The binder covers a patch of bacterial indolepyruvate oxidoreductase subunit beta where short helices and their neighbouring loops present leucines and prolines among charged arginines and glutamates. It is a 66-residue minibinder, and it meets this surface mainly through its first and third helices.

Target sequence: MTRNVLLVGVGGQGTILASTLMTIGLMRAGYDVKMSEIHGMSQRGGSVSSQIRYGDAVNSPVIEPGGADLLVAFEKMEALRWLPYLKPGGNVIVNDCQINPVSVATGVAVYPPNICAELAARVPTYVFHAAEEAEKLGNPKVTNVLLLGAVVRTMGLEHIDWDAIIRETVKPAYAEVNVLAFKRGMELIG

Starting binder: MSEEELDEAYIQIAYVFLRKKPADMTPEEVENIRRIANAILASENVDKHLVPGARYLLEQLDAAEQ

The two are predicted to dock like this:
């Protein structure tokens, strides 16, 4: 059985660290893991995605449309952009964060209203206010690890030693706050 | 259409698709979704990750017409 997780956002939101931590944990747990990332300045301030597939045997890093078990959107318009990749009955984790593309910032286009409410009405959706949660922990830059905690709880991956993985990977000065953010993300799922 | 215009148009048609099942779309909405999705499939300059999404939207419209 292969599980497919698609993490999407806007450049600079830390999707790469979240996907890296997830990949490390899955590999340590003995899964076959394949990952594909889109990097580059051609998407300056634009869409970024990480596709993670894991299971007993994974033949390709590519998630086909309709194939994602979990869509994790760090920015809410990106949830809309990548929604066709979600499988029927799949879950969405969406951070209620708006980062305007240039066309919206200059007034040429309109940012779609009510994205989180429309998602929750149509598909199983967890809406996060990750910036507020990170601020309460005293570090606005841990939203990515907070969202990773939500992923781990949603996918049933709590048996992996995420505390150790986080402490080994992030700078020591930020290890404690990242572990707290991770745990908070799990708590918010339930 | 430019790359940016196609990206903007894609977001708008995806938002229609989020709010409505194909059966509830007006003929104008269906026509517009097909037009934009086909323009994305024909473009050499659009972000490649939009191509699978555009194809998926067309497939959903085709399935609803069966």

All structures and mutation effects here are computed predictions, and none is measured. Each trial mutates the best binder so far, called the template, and is compared with it.

## Trial 1: L18F

Binder L18, in helix 1, sits against target L80, E118, L119 and R122, and its backbone hydrogen bonds to R122. What L18F does, basically, is cut predicted binding sharply. The model no longer places the binder reliably, perhaps because the rigid ring cannot fit where leucine does. The template keeps L18.

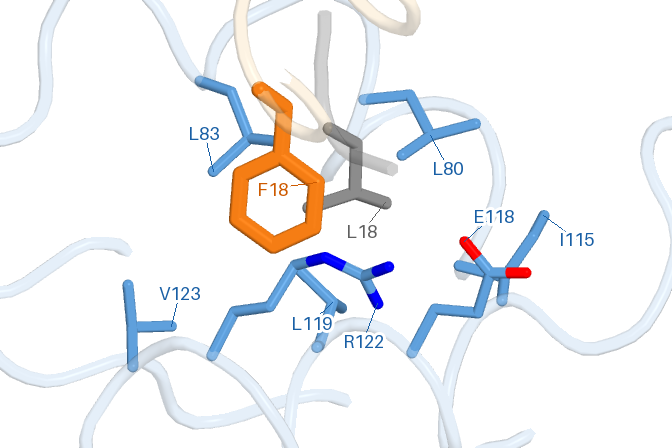
L18F, with the old side chain in gray, the new one in orange, and target residues including L80, L119 and R122 in blue. These views use one predicted model apiece and draw its polar contacts as dashes; only those that persist from model to model count as bonds in the text.

## Trial 2: Q12Y and Y15F

In helix 1, binder Q12 hydrogen bonds to the backbone of target V110, while Y15 rests on target L80, P112 and P113 and bonds to the P113 backbone. From what the model says, Q12Y with Y15F likely has little effect on binding. Y12 keeps the V110 bond and adds contact with target P112. F15 loses its hydrogen bond but still lies on L80 and P112. The changes may offset each other or both be minor, and neither is kept.

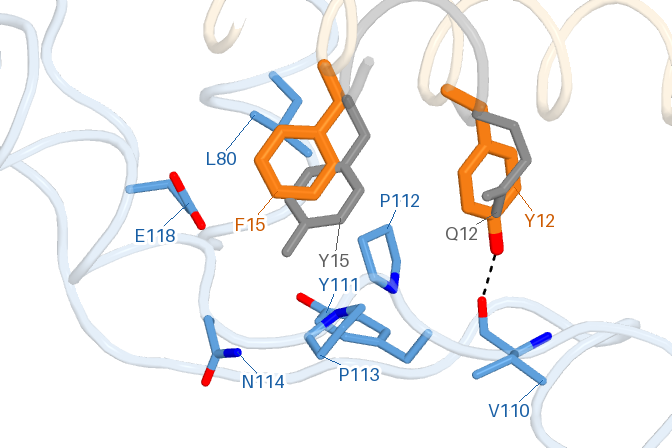
Q12Y and Y15F beside target L80, V110, P112 and P113.

## Trial 3: D47Q

Binder D47, in a loop, hydrogen bonds to target Q43. Against the target, the D47Q form is predicted to perform on a par with the template. Q47 finds no lasting partner, which suggests the original bond contributes little. The template is unchanged.

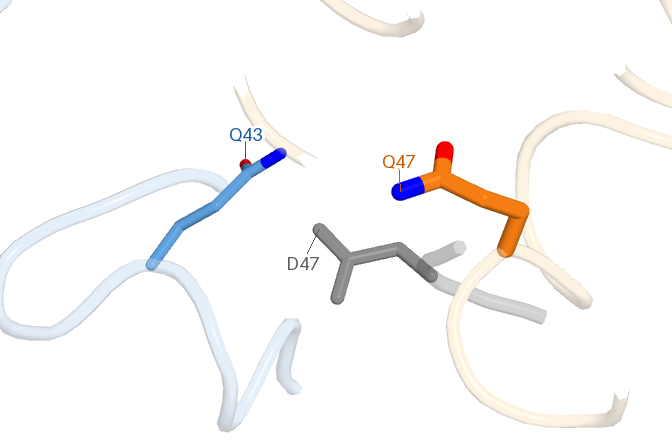
D47Q near target Q43.

## Trial 4: E8L and L18D

Binder E8, in helix 1, hydrogen bonds to target S103 and touches A109, while L18 lies against target L80 and L119. Modelled with the target, the variant carrying E8L and L18D is seemingly a much weaker binder. No dependable binding mode emerges. Burying a carboxylate among leucines is a plausible cause, but E8L also removes a hydrogen-bonding group, and this trial cannot separate them. Both are dropped.

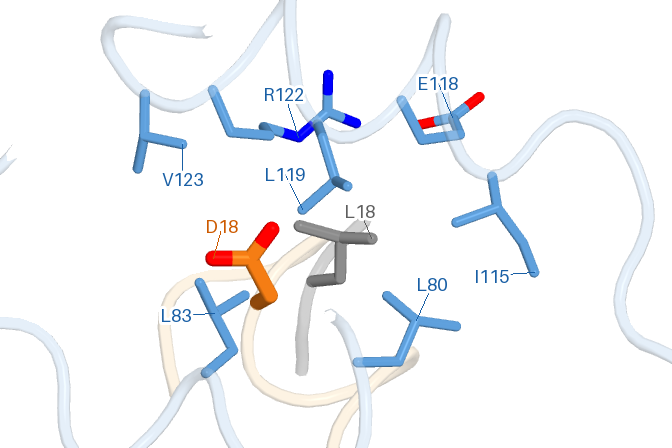
L18D among target L80, L83, E118, L119 and R122.

## Trial 5: E8Q and A14G

E8Q removes the charge from the binder residue facing target S103 and A109, and A14G removes a helix 1 methyl group that touches target L80. The predicted verdict is neutral. Q8 retains the glutamate's contacts, so the S103 hydrogen bond apparently needs no charge. G14 makes no stable contact, though small packing gains appear elsewhere, including binder L57 on target P84. Neither mutation is carried forward.

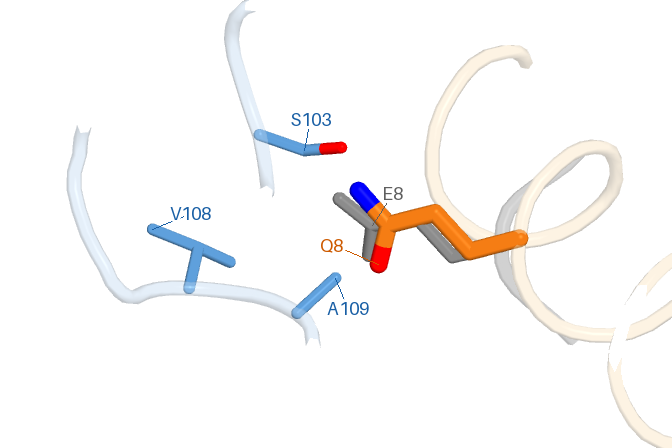
E8Q beside target S103, V108 and A109.

## Trial 6: K21Y

Binder K21, in the loop after helix 1, only grazes target R122. For this binder, K21Y is predicted to be binding-neutral. The tyrosine does settle against R122, but a contact at the rim may be too exposed to add much. K21 stays.

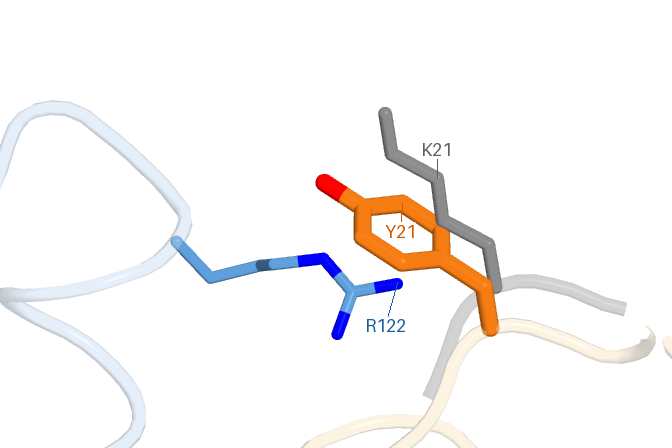
K21Y next to target R122.

## Trial 7: L18W

L18W puts the largest side chain where binder L18 meets target L80, E118, L119 and R122. What it does in the model is greatly reduce binding. The complex has no reliable predicted arrangement. As with phenylalanine, the likely problem is shape, which hydrophobicity cannot make up for. The mutation is discarded.

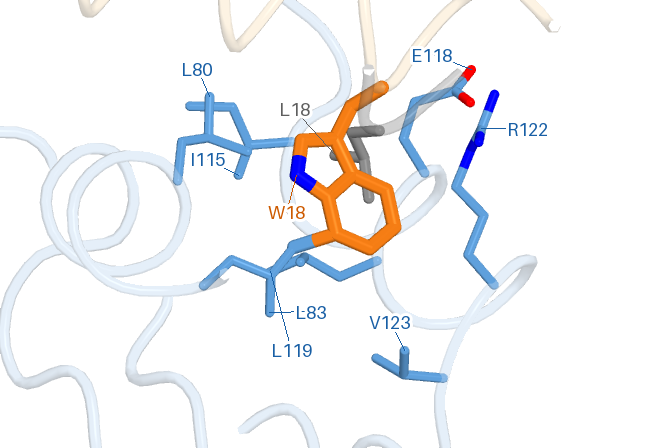
L18W among target L80, L83, L119 and R122.

## Trial 8: L18K

Binder L18 touches both the leucines of this target pocket and the acidic E118, and L18K places a positive charge there. According to the model, it likely diminishes binding severely. The binder's placement becomes uncertain. Any attraction to E118 is probably outweighed by the cost of burying a charge close to target R122, and the template stands.

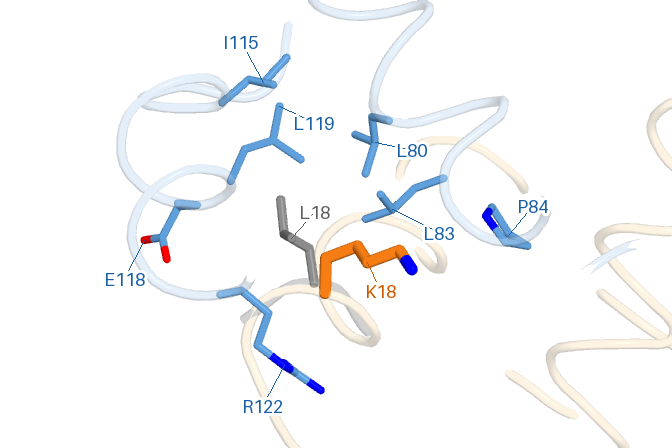
L18K, laid onto the template's pose, with target L80, E118, L119 and R122.

## Trial 9: Y10D

Binder Y10, in helix 1, lies against target R81 and hydrogen bonds to its backbone. The Y10D form is predicted to perform far worse than the template. D10 does form a salt bridge with R81, but the ring's packing is gone. Binder D7 already pairs with that arginine in the template, so a second acid may be a poor trade for a broad aromatic surface. Y10 is retained.

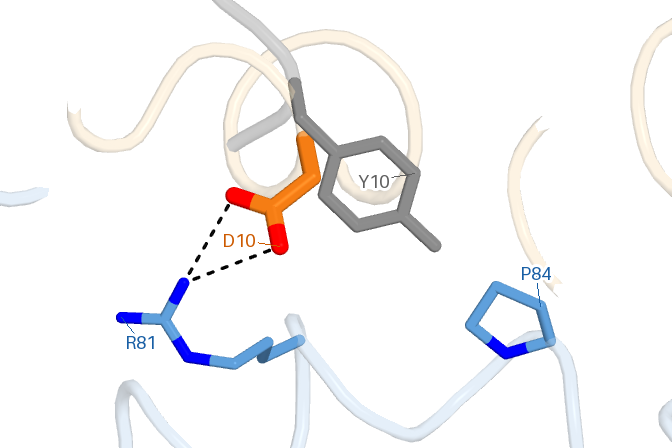
Y10D beside target R81 and P84.

## Trial 10: E8D and I11V

E8D and I11V each trim one carbon from a helix 1 side chain. Binder E8 contacts target S103 and A109, and I11 contacts target M77, R81 and P112. Modelled in the complex, this variant is seemingly a much stronger binder. D8 keeps the S103 hydrogen bond and the A109 contact, while V11 holds M77 and R81 and trades P112 for target L80.

Elsewhere, binder L18 moves from target L80 to L83, R19 reaches target R122, and Y56 reaches target G66, although Y10 loses its hydrogen bond. The shorter side chains may let the helix seat better, but neither can be credited alone. Both enter the template.

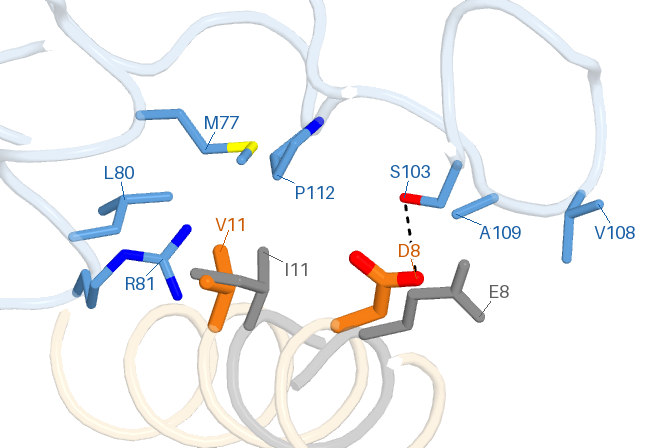
E8D and I11V with target M77, L80, R81, S103 and A109.

## Trial 11: Y15N and N45W

Binder Y15 now spans target L80, P112, P113 and E118 and bonds to the P113 backbone, while binder loop residue N45 just brushes target M41. The computed verdict on Y15N with N45W is a large loss. N15 retains only the L80 contact, and W45 finds no consistent partner. Losing the ring is the likelier cause, though it is not isolated, and a new salt bridge from binder R19 to target E118 fails to compensate. Both mutations are dropped.

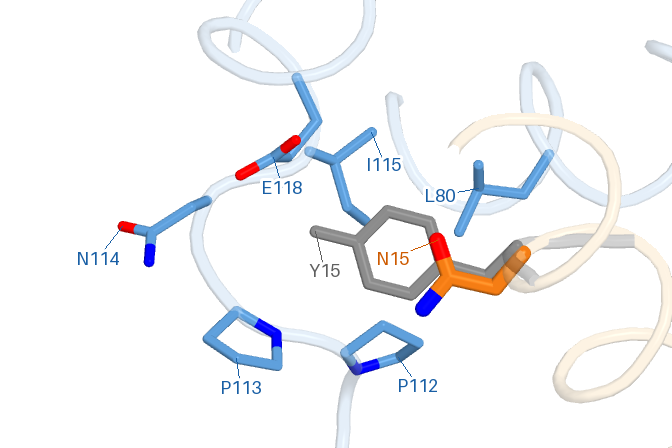
Y15N beside target L80, P112, P113 and E118.

## Trial 12: E3A and I13V

In helix 1, binder E3 hydrogen bonds to target Q43, whereas I13 has no regular contact with the target. For this binder, E3A with I13V is expected to hinder binding badly. A3 loses the bond, and several contacts slip, including binder V11 on target L80 and R19 on target R122. I13 might support the binder's own fold, but the contacts do not settle which mutation is responsible. Neither is kept.

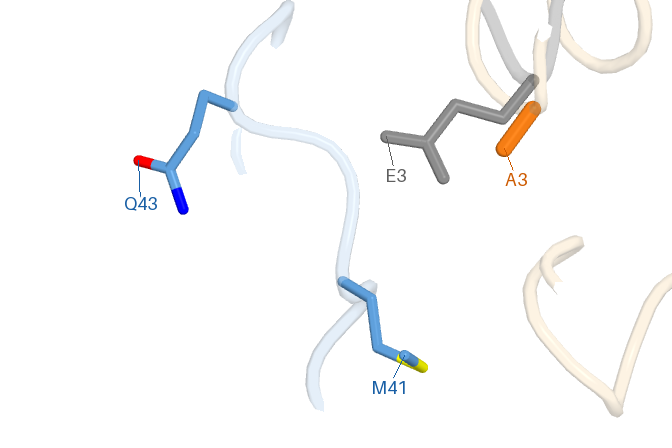
E3A near target M41 and Q43.

## Trial 13: P52K

Binder P52, in helix 3, rests on target P65. What P52K does, basically, is boost predicted binding. K52 preserves that contact and adds a salt bridge to target E64. Lysine probably suits the spot because its carbon chain can lie along the proline while its charged tip reaches the acid. Replacing a helical proline may also help. P52K joins the template.

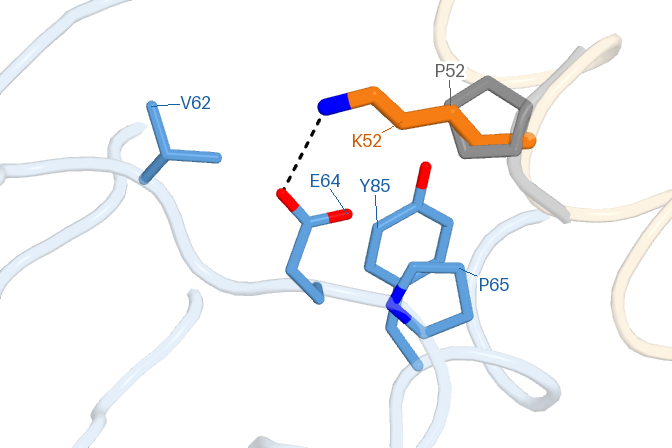
P52K with target V62, E64, P65 and Y85.

## Trial 14: H49L

Binder H49, in helix 3, nestles against target W82 and Y85, with a backbone hydrogen bond to Y85. From what the model says, H49L likely weakens binding. L49 keeps those contacts and even adds target I38, so the contacts do not explain the loss. A flat, polar ring may simply suit these aromatic neighbours better. H49 stays.

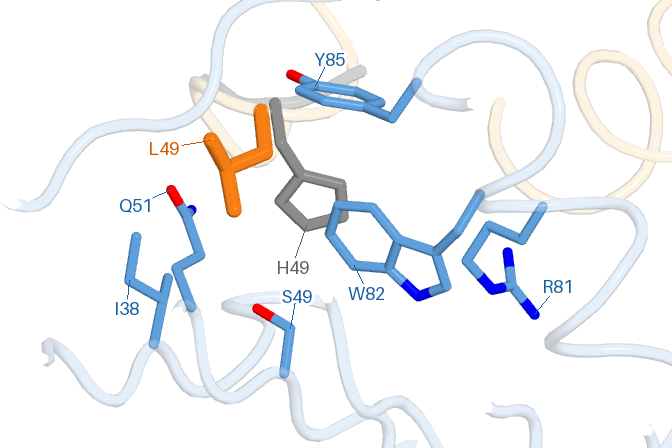
H49L among target I38, W82 and Y85.

## Trial 15: E3A

In the current template, binder E3 only skims target M41 and Q43. Against the target, the E3A form is predicted to perform about as well as the template. A3 makes no sustained contact and is not adopted. This points to I13V, or the combination, as the problem in trial 12, although that template differed and its E3 still made a hydrogen bond.

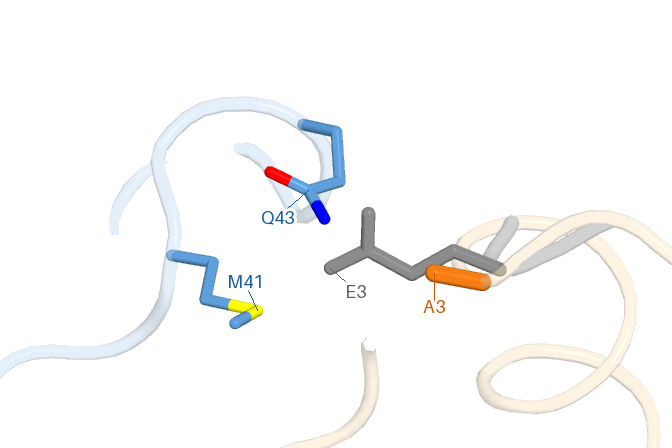
E3A beside target M41 and Q43.

## Trial 16: Q12N and L18Y

Binder Q12 bonds to the backbone of target V110, and L18 now sits among target L83, E118, L119 and R122. The variant with Q12N and L18Y, as modelled, appears to be a far weaker binder. The shorter N12 loses its hydrogen bond. Y18 lies on target L83 and P84, giving up E118, L119 and the backbone bond to R122. That fits a pocket unsuited to rings, though both mutations may contribute. The template is unchanged.

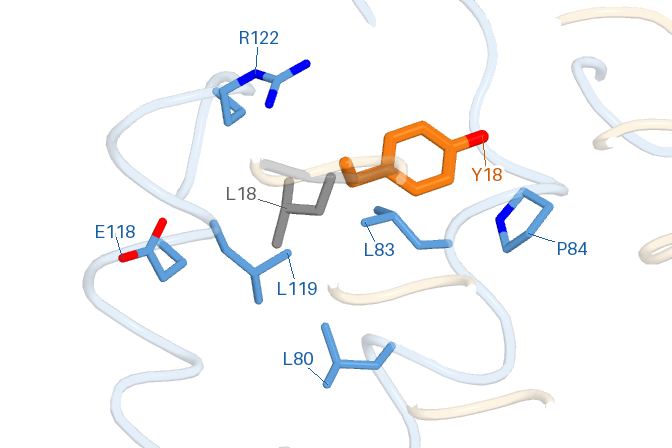
L18Y with target L83, P84, L119 and R122.

## Trial 17: A14Y and L18M

A14Y enlarges the binder alanine now touching target P84, and L18M puts an unbranched chain where leucine meets target L83, E118, L119 and R122. The predicted verdict is a heavy loss. Y14 contacts L83 and P84, while M18 gains target L80 but loses L83 and L119. The whole binder shifts, separating its Y10 from target R81 and breaking the backbone bond from its H49 to target Y85. The tyrosine may act as a wedge, but methionine's share is unknown. Neither is kept.

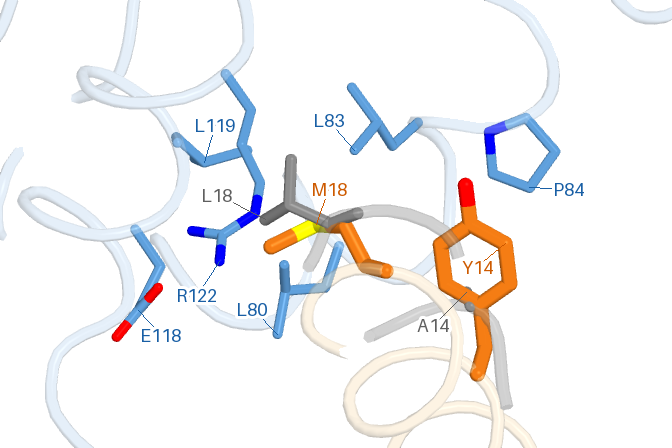
A14Y and L18M with target L80, L83, P84 and R122.

## The best design and what the target favors

The best design carries E8D, I11V and P52K, and is predicted to bind far better than the start, with a confidently modelled interface.

Final binder: MSEEELDDAYVQIAYVFLRKKPADMTPEEVENIRRIANAILASENVDKHLVKGARYLLEQLDAAEQ

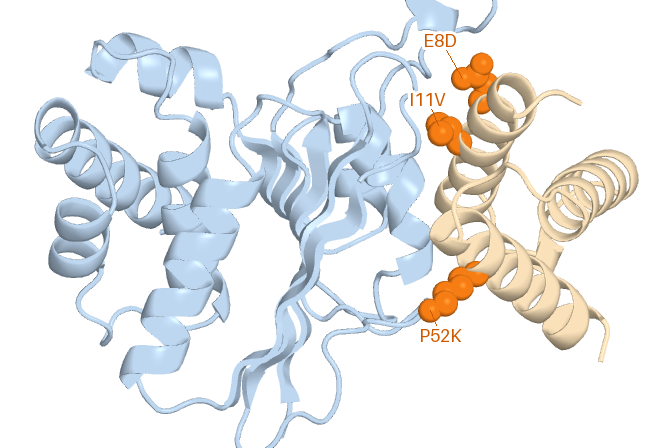
The final complex, with the target in pale blue, the binder in pale orange, and side chains that differ from the start as orange spheres.

The predictions favor a closely fitted, mostly hydrophobic face on binder helix 1. Position 18 prefers leucine against target L83, L119 and R122: every variant replacing it fares far worse, with phenylalanine, tryptophan and lysine each tested alone. Position 10 prefers tyrosine to an acid against target R81, and position 15 appears to need a ring over target L80 and P112. Aspartate at 8, bonding to target S103, and valine at 11, on target M77 and L80, are favored as a pair. Position 14 is probably best kept small.

On helix 3, the predictions favor histidine over leucine at 49, beside target W82 and Y85, and lysine at 52 to pair with target E64. Binder positions 3, 21 and 47 tolerate the single changes tried. The things to avoid, on this evidence, are bulk or charge at 18, small polar replacements for the rings at 10 and 15, and assuming that a residue such as binder I13 is free to change because it does not touch the target.